The target was ribosome-binding factor A from bacteria of the candidate phyla.

Target sequence: MATNRIKQINALLQSQLSRLLLKELDFKEGIIATVIKVDTTKDLSICRVFLSVMPEKETRETLKFLRRNVVSLQMALNKKVFLRKTPKLVFLPYQETEEIRVEKLLEEL

Starting nanobody, numbered sequentially along the chain: DVQLVESGGGLVQPGGSLRLSCAASESTYSGRQRAWYRQGPGEQRELVAVIFKSGSTAYADSVKGRFTISRDNAKNMVYLLMSNLRPEDTAVYYCNRGYEDPWGQGTQVTVSS

Folding the sequences together gives this model.
């Protein structure tokens, strides 16, 4: 269960990351990478970034590209957000259907 | 294959300045992100500075306020102006696009009295 503060941090991080990916990085031609959601731990140590990549077959290589550029992205993010610490970014593919099912099951428990 | 040529290194005293240059063999590099990395003896390559596609910049904490990355799109050049140099800045300096290109030979910067 996320606190109100963590929800606000996630919204800020998602907005800034979406802008950075759109405006700042040189993705391979024809690739669209979209930040679907982020999930930051309460201690601000890790920010999980869930991505949708089009075309889907390019997902693995696009995640590799992002991971190779993670330090530059974290440096850019640190300039934009004024948190006690900037979390480490972890890039993951988004699987909407499975994530929704898991969340619904946990709510029913 | 894009060839990256680093230049401008040398021997300098502490407190001195150098300007490194990065030339790319293809004009398609104009307006794209570029970064400077450095590698000291026995160390892993570390990111020092980046200039993004938009022209915005970011720096490692160890060089903030002392180093400035810039570019000249007309000449297809990226520069690293290094001021107030310290012995710990001694390294081979490389430019690259986030490990996307083959590494050049780099340019040696030595800060010693």
């Amino acid at each position: 269960m996320a606190t109100n503060r963590i929800k606000q941090i996630n919204a800020l991080l998602q907005s800034q990351l979406s802008r950075l990916l759109l405006k700042e990085l040189d993705f391979k031609e024809g690739i669209i990478a979209t930040v679907i959601k982020v999930d930051t731990t309460k201690d601000l140590s890790i920010c999980r970034v869930f991505l949708s990549v089009m075309p889907e077959k390019e997902t693995r290589e696009t995640l590799k590209f992002l991971r190779r550029n993670v330090v530059s992205l974290q440096m850019a993010l640190n300039k934009k957000v004024f948190l006690r610490k900037t979390p480490k970014l972890v890039f993951l593919p988004y699987q909407e259907t499975e994530e929704i099912r898991v969340e619904k099951l946990l709510e029913e428990l | 294959d894009v060839q990256l040529v680093e230049s401008g290194g040398g021997l300098v005293q502490p407190g001195g300045s150098l300007r490194l240059s990065c030339a790319a063999s293809e004009s398609t590099y104009s307006g794209r992100q570029r970064a400077w990395y450095r590698q000291g003896p026995g160390e892993q390559r570390e990111l020092v500075a980046v200039i993004f596609k938009s022209g915005s910049t970011a720096y490692a904490d160890s060089v903030k306020g002392r180093f400035t990355i810039s570019r000249d799109n007309a000449k297809n050049m990226v520069y690293l102006l290094m001021s107030n140099l310290r012995p710990e800045d001694t390294a081979v300096y490389y430019c690259n696009r986030g490990y996307e290109d083959p590494w050049g030979q780099g340019t040696q910067v030595t800060v010693s009295s």

All structures and effects on binding described here were computed, and none was measured in a laboratory.

The first variant combined R32S, Q33I and D101P, and the predicted effect was neutral. In CDR1, Ser32 only grazed the target's Asp26, against which Arg32 had packed. Ile33 kept the backbone hydrogen bond to Asp26 but could not reproduce the bond from Gln33 to the target's Asn69. In CDR3, position 101 had no steady contact either way, and Glu100 lost its packing on the target's Phe65. The contacts did not explain why these losses were tolerated, and the starting design remained the baseline.

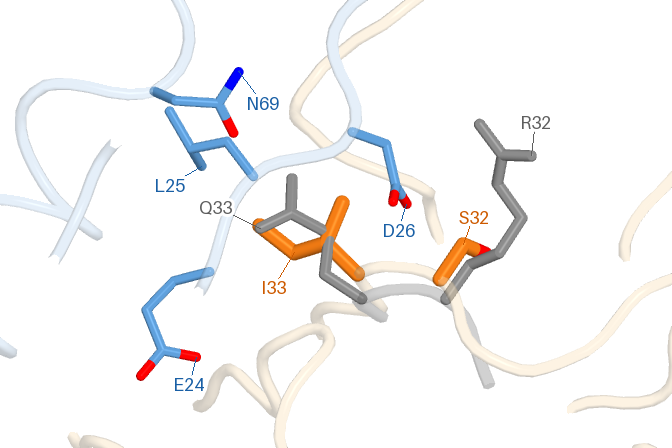
Q33I and R32S near the target's Glu24, Leu25, Asp26 and Asn69, with old side chains in gray, new ones in orange and target residues in blue. Only one of the repeated predictions is pictured each time, with dashes for its possible hydrogen bonds; the discussion ignores those that don't recur across predictions.

R32E had a negative predicted effect and was dropped. Where arginine had rested on the target's Asp26, the glutamate variant could not be placed reliably on the target. Repulsion between two neighboring carboxylates was a plausible cause.

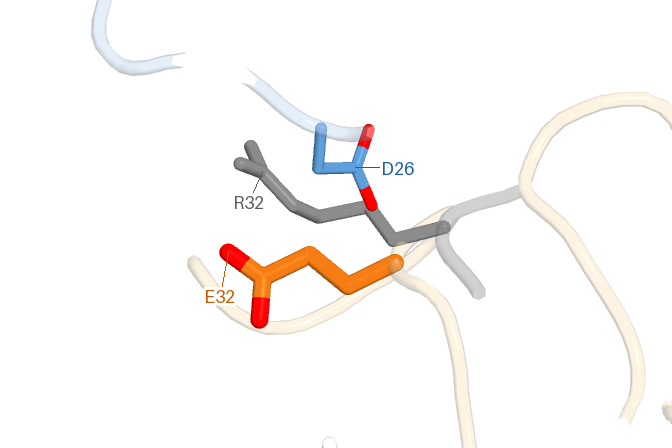
R32E beside the target's Asp26.

For F52W, in CDR2, the predicted effect was strongly negative. Phe52 had packed against the target's Glu24, Ser72 and Ala76, but with tryptophan the modelled binding arrangement became uncertain. The larger double ring may have been a poor fit among those residues, and phenylalanine stayed.

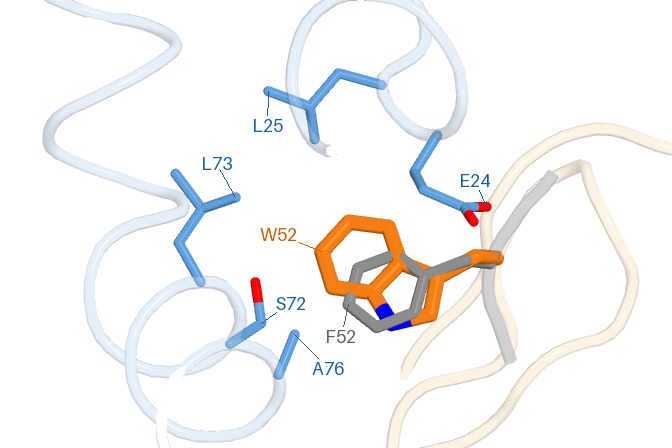
F52W among the target's Glu24, Leu25, Ser72, Leu73 and Ala76.

The CDR3 substitution G98N had a positive predicted effect. Glycine, with no side chain, had made only glancing contact with the target's Arg68 and Asn69. Asparagine packed on Asn69 and formed a hydrogen bond with it, which suggested that a small amide suited this polar stretch of helix. This variant became the baseline.

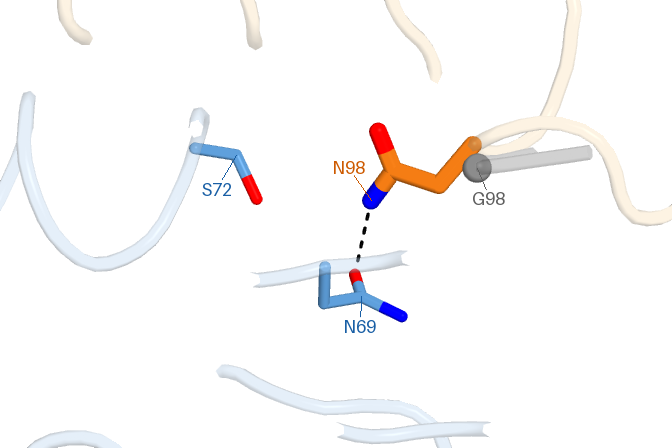
G98N beside the target's Asn69 and Ser72.

V50W was rejected, with a strongly negative predicted effect. Val50 in CDR2 had sat against the target's Ser72, and the tryptophan variant yielded no dependable model of the complex. Since a short side chain already reached the helix, there was probably little room for a bulky one.

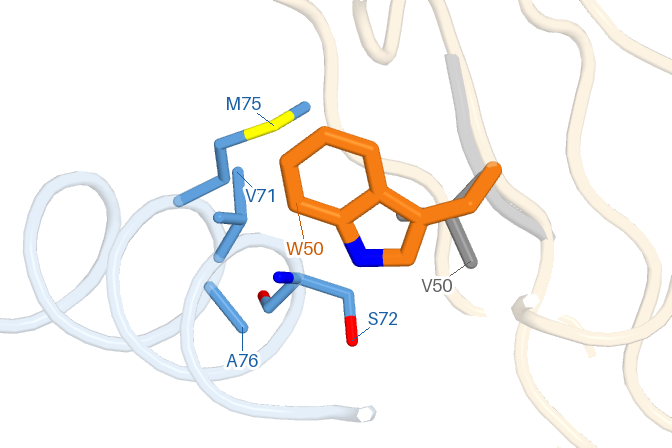
V50W, laid onto the earlier design's pose, with the target's Val71, Ser72, Met75 and Ala76.

Together, Q33K and K53Y produced a strongly negative predicted effect. In the baseline, Gln33 had hydrogen bonded to the target's Asp26 and Asn69. Lys53 in CDR2 had paired backbone to backbone with the target's Glu24 and also bonded to the backbone of Leu25. The variant had no reliable placement, so the damage could not be assigned to either substitution, and both were discarded.

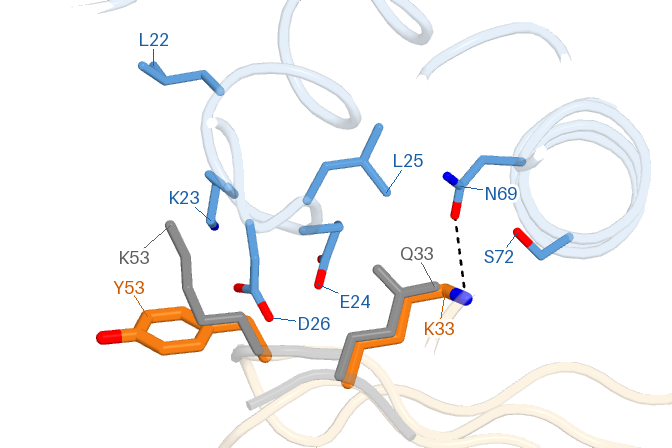
Q33K and K53Y near the target's Glu24, Leu25, Asp26 and Asn69.

The predicted effect of T57N was neutral. This CDR2 position kept its backbone hydrogen bond to the target's Lys79, and the asparagine side chain added another. The extra bond brought no clear gain, perhaps because water competes well for a surface lysine, and the baseline was unchanged.

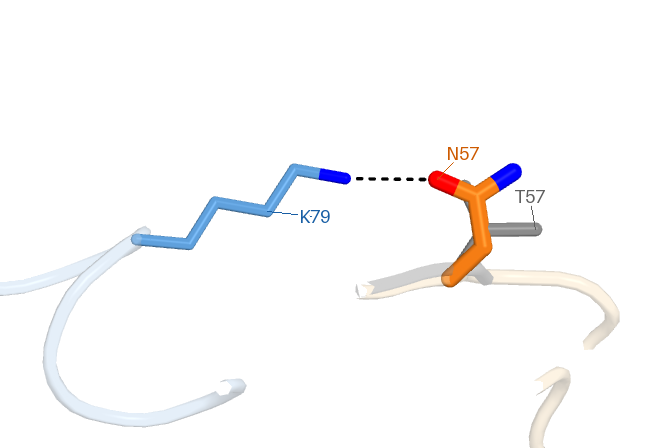
T57N beside the target's Lys79.

When T57N was joined by S30A and Q33P, the predicted effect was positive. Asn57 again bonded to the target's Lys79 through both backbone and side chain, while position 30 in CDR1 had no steady contact before or after. Pro33 packed on the target's Asp26, giving up glutamine's hydrogen bonds to Asp26 and Asn69. In CDR3, Asn98 left the target's Asn69 and packed on Phe65 instead. Proline restricts the backbone and may have held CDR1 in a useful shape, but its contribution was not isolated. All three substitutions entered the baseline.

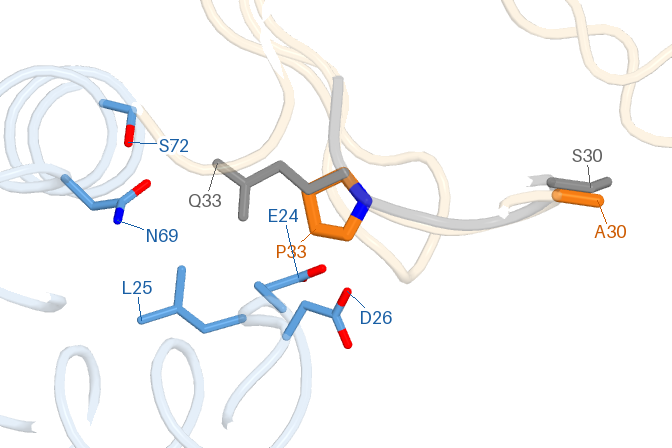
Q33P and S30A with the target's Glu24, Leu25, Asp26, Asn69 and Ser72.

On this baseline, F52W again had a strongly negative predicted effect and was not kept. Tryptophan packed on the same target residues as phenylalanine, Glu24, Ser72 and Ala76, but the binder's adjacent Lys53 lost its backbone pairing with Glu24. The larger ring may have pushed CDR2 out of position while preserving its own contacts.

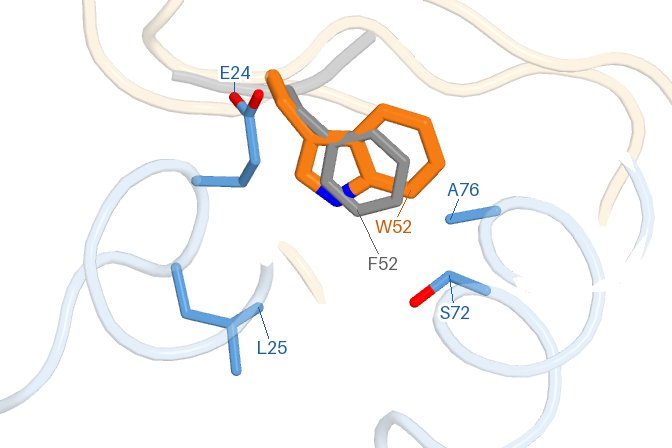
F52W among the target's Glu24, Leu25, Ser72 and Ala76.

With S56K, the predicted effect was also strongly negative. Ser56 in CDR2 had hydrogen bonded to the target's Glu24, and the lysine variant could not be positioned with any certainty. Although lysine can pair with glutamate, its charge may have been unwelcome near the target's Lys79 and Lys80. Serine was retained.

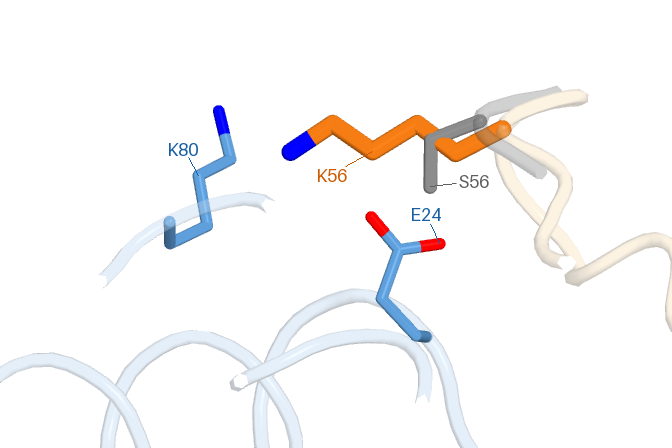
S56K near the target's Glu24 and Lys80.

P33L gave a strongly negative predicted effect, so proline remained. Leucine exchanged proline's packing on the target's Asp26 for a backbone hydrogen bond, and the binder's Lys53 gained packing on that same residue. These contacts did not account for so large a setback, though the loss of proline's rigidity may have contributed.

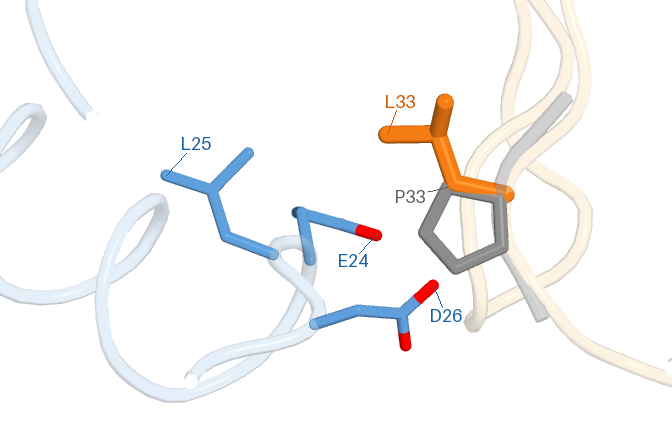
P33L beside the target's Glu24, Leu25 and Asp26.

For Y99N in CDR3, the predicted effect was positive. The tyrosine had by then been scarcely in contact with the target's Arg68. Asparagine packed on Arg68 and formed hydrogen bonds in two ways, from its own backbone and from its side chain to the arginine's backbone. The binder's Asn98 also gained a backbone bond to the target's Asn69. The compact amide apparently let the loop settle against the helix, and the variant became the baseline.

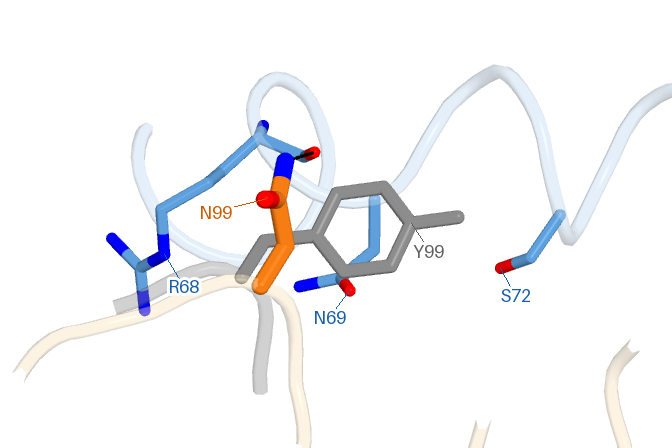
Y99N near the target's Arg68, Asn69 and Ser72.

The combination of F52Y, S56A and N99R had a strongly negative predicted effect. Tyr52 still packed on the target's Glu24 and Ala76 and bonded to the backbones of Ser72 and Ala76, but neither it nor the binder's Val50 packed on Ser72 any longer. Ala56 lacked the hydroxyl that had bonded to Glu24. Arg99 only brushed the target's Arg68, possibly because like charges repel, and the binder's Asn98 lost a backbone bond to Arg68. With losses in both CDR2 and CDR3, no single substitution could be blamed, and none was kept.

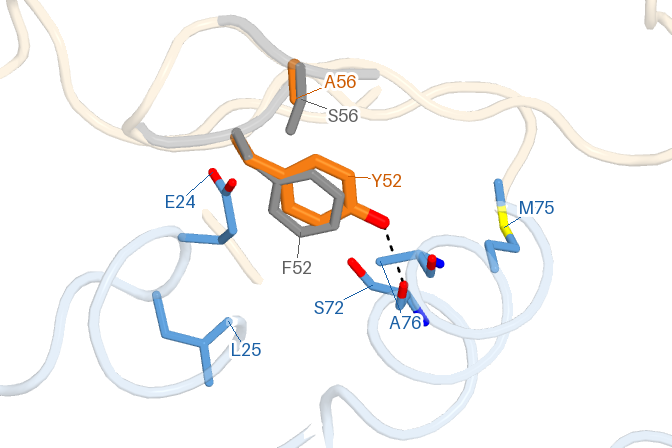
F52Y and S56A with the target's Glu24, Leu25, Ser72, Met75 and Ala76.

Y59M was neutral in its predicted effect and was not adopted. Tyrosine and methionine at this CDR2 position both only skimmed the target's Met75, consistent with a site at the rim of the interface.

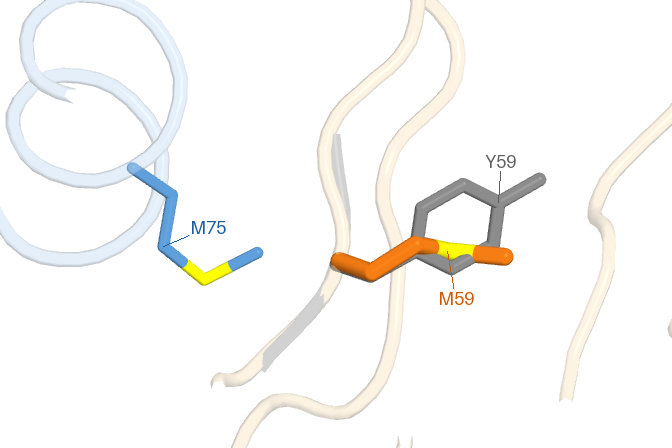
Y59M beside the target's Met75.

Pairing R32I with F52L led to a negative predicted effect. In the baseline, Arg32 had both packed on the target's Asp26 and formed a salt bridge with it, whereas the uncharged isoleucine hardly reached it. Leu52 kept the packing on the target's Glu24 but lost Ser72 and Ala76, suggesting that it was too small to span the site. Either loss could have mattered, and the baseline stood.

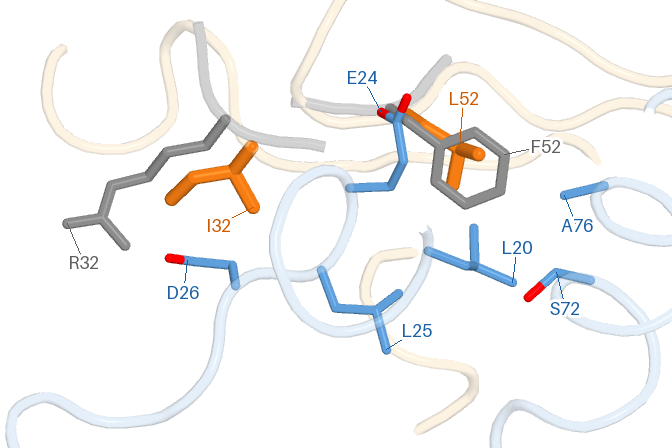
F52L and R32I with the target's Glu24, Asp26, Ser72 and Ala76.

The predicted effect of S54K, in CDR2, was negative. Lysine kept the backbone hydrogen bond to the target's Glu24 and packed on Lys23 and Glu24, while the binder's Phe52 gained contact with Leu25. However, the side-chain bonds to Glu24 from both Ser54 and Ser56 disappeared. The added packing seemingly did not make up for those bonds, and Ser54 stayed.

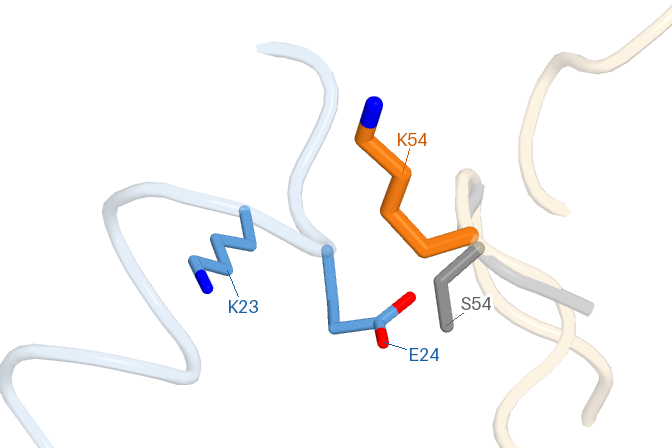
S54K beside the target's Lys23 and Glu24.

T28K and S56Y together had a positive predicted effect. Position 28 in CDR1 made no steady contact as either threonine or lysine. Tyr56 gave up serine's bond to the target's Glu24, but packed on Leu20, Ala76, Lys79 and Lys80 and hydrogen bonded to the backbone of Ala76. The binder's Phe52 also gained packing on the target's Leu25. An uncharged ring can lie against leucine and the hydrocarbon stems of lysines, which made S56Y the likelier source of the gain, although it was not tried alone. Both substitutions were carried forward.

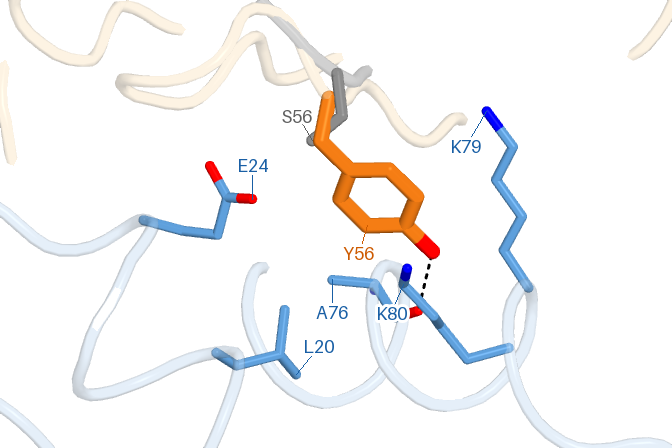
S56Y among the target's Leu20, Glu24, Ala76, Lys79 and Lys80.

That variant was the best design overall, carrying T28K, S30A, Q33P, S56Y, T57N, G98N and Y99N. Its predicted binding was far better than that of the starting nanobody, and its interface was modelled with confidence.

Final sequence: DVQLVESGGGLVQPGGSLRLSCAASESKYAGRPRAWYRQGPGEQRELVAVIFKSGYNAYADSVKGRFTISRDNAKNMVYLLMSNLRPEDTAVYYCNRNNEDPWGQGTQVTVSS

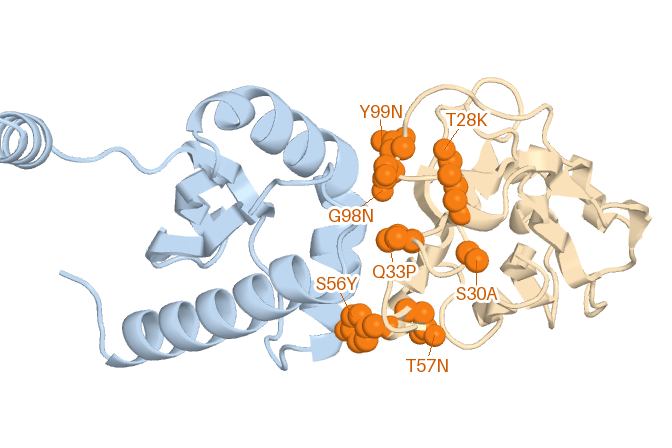
The whole final complex, with the target in pale blue, the binder in pale orange and the side chains that differ from the start as orange spheres.

The predictions favored a binder that held the target's Glu24 to Asp26 segment together with the helical surface from Phe65 to Lys80. At Asp26, they favored positive charge, supplied by the binder's Arg32 and Arg97, with Pro33 packed alongside. At Glu24, they favored the backbone pairing of Lys53 and the small hydroxyl side chain of Ser54. Phenylalanine was the best fit tried at position 52, spanning the target's Glu24, Leu25, Ser72 and Ala76, and tyrosine at 56 covered the patch around Leu20, Lys79 and Lys80.

Along the helix, the binder's Val50 rested on Ser72, while Ala58 and the framework residue Leu47 lay against Met75, although those two were never varied. In CDR3, the predictions favored small amides at 98 and 99 facing the target's Arg68 and Asn69, with Glu100 forming a salt bridge to Arg68. They disfavored tryptophan at 50 or 52, glutamate at 32, lysine at 54 or 56, and leucine in place of Pro33.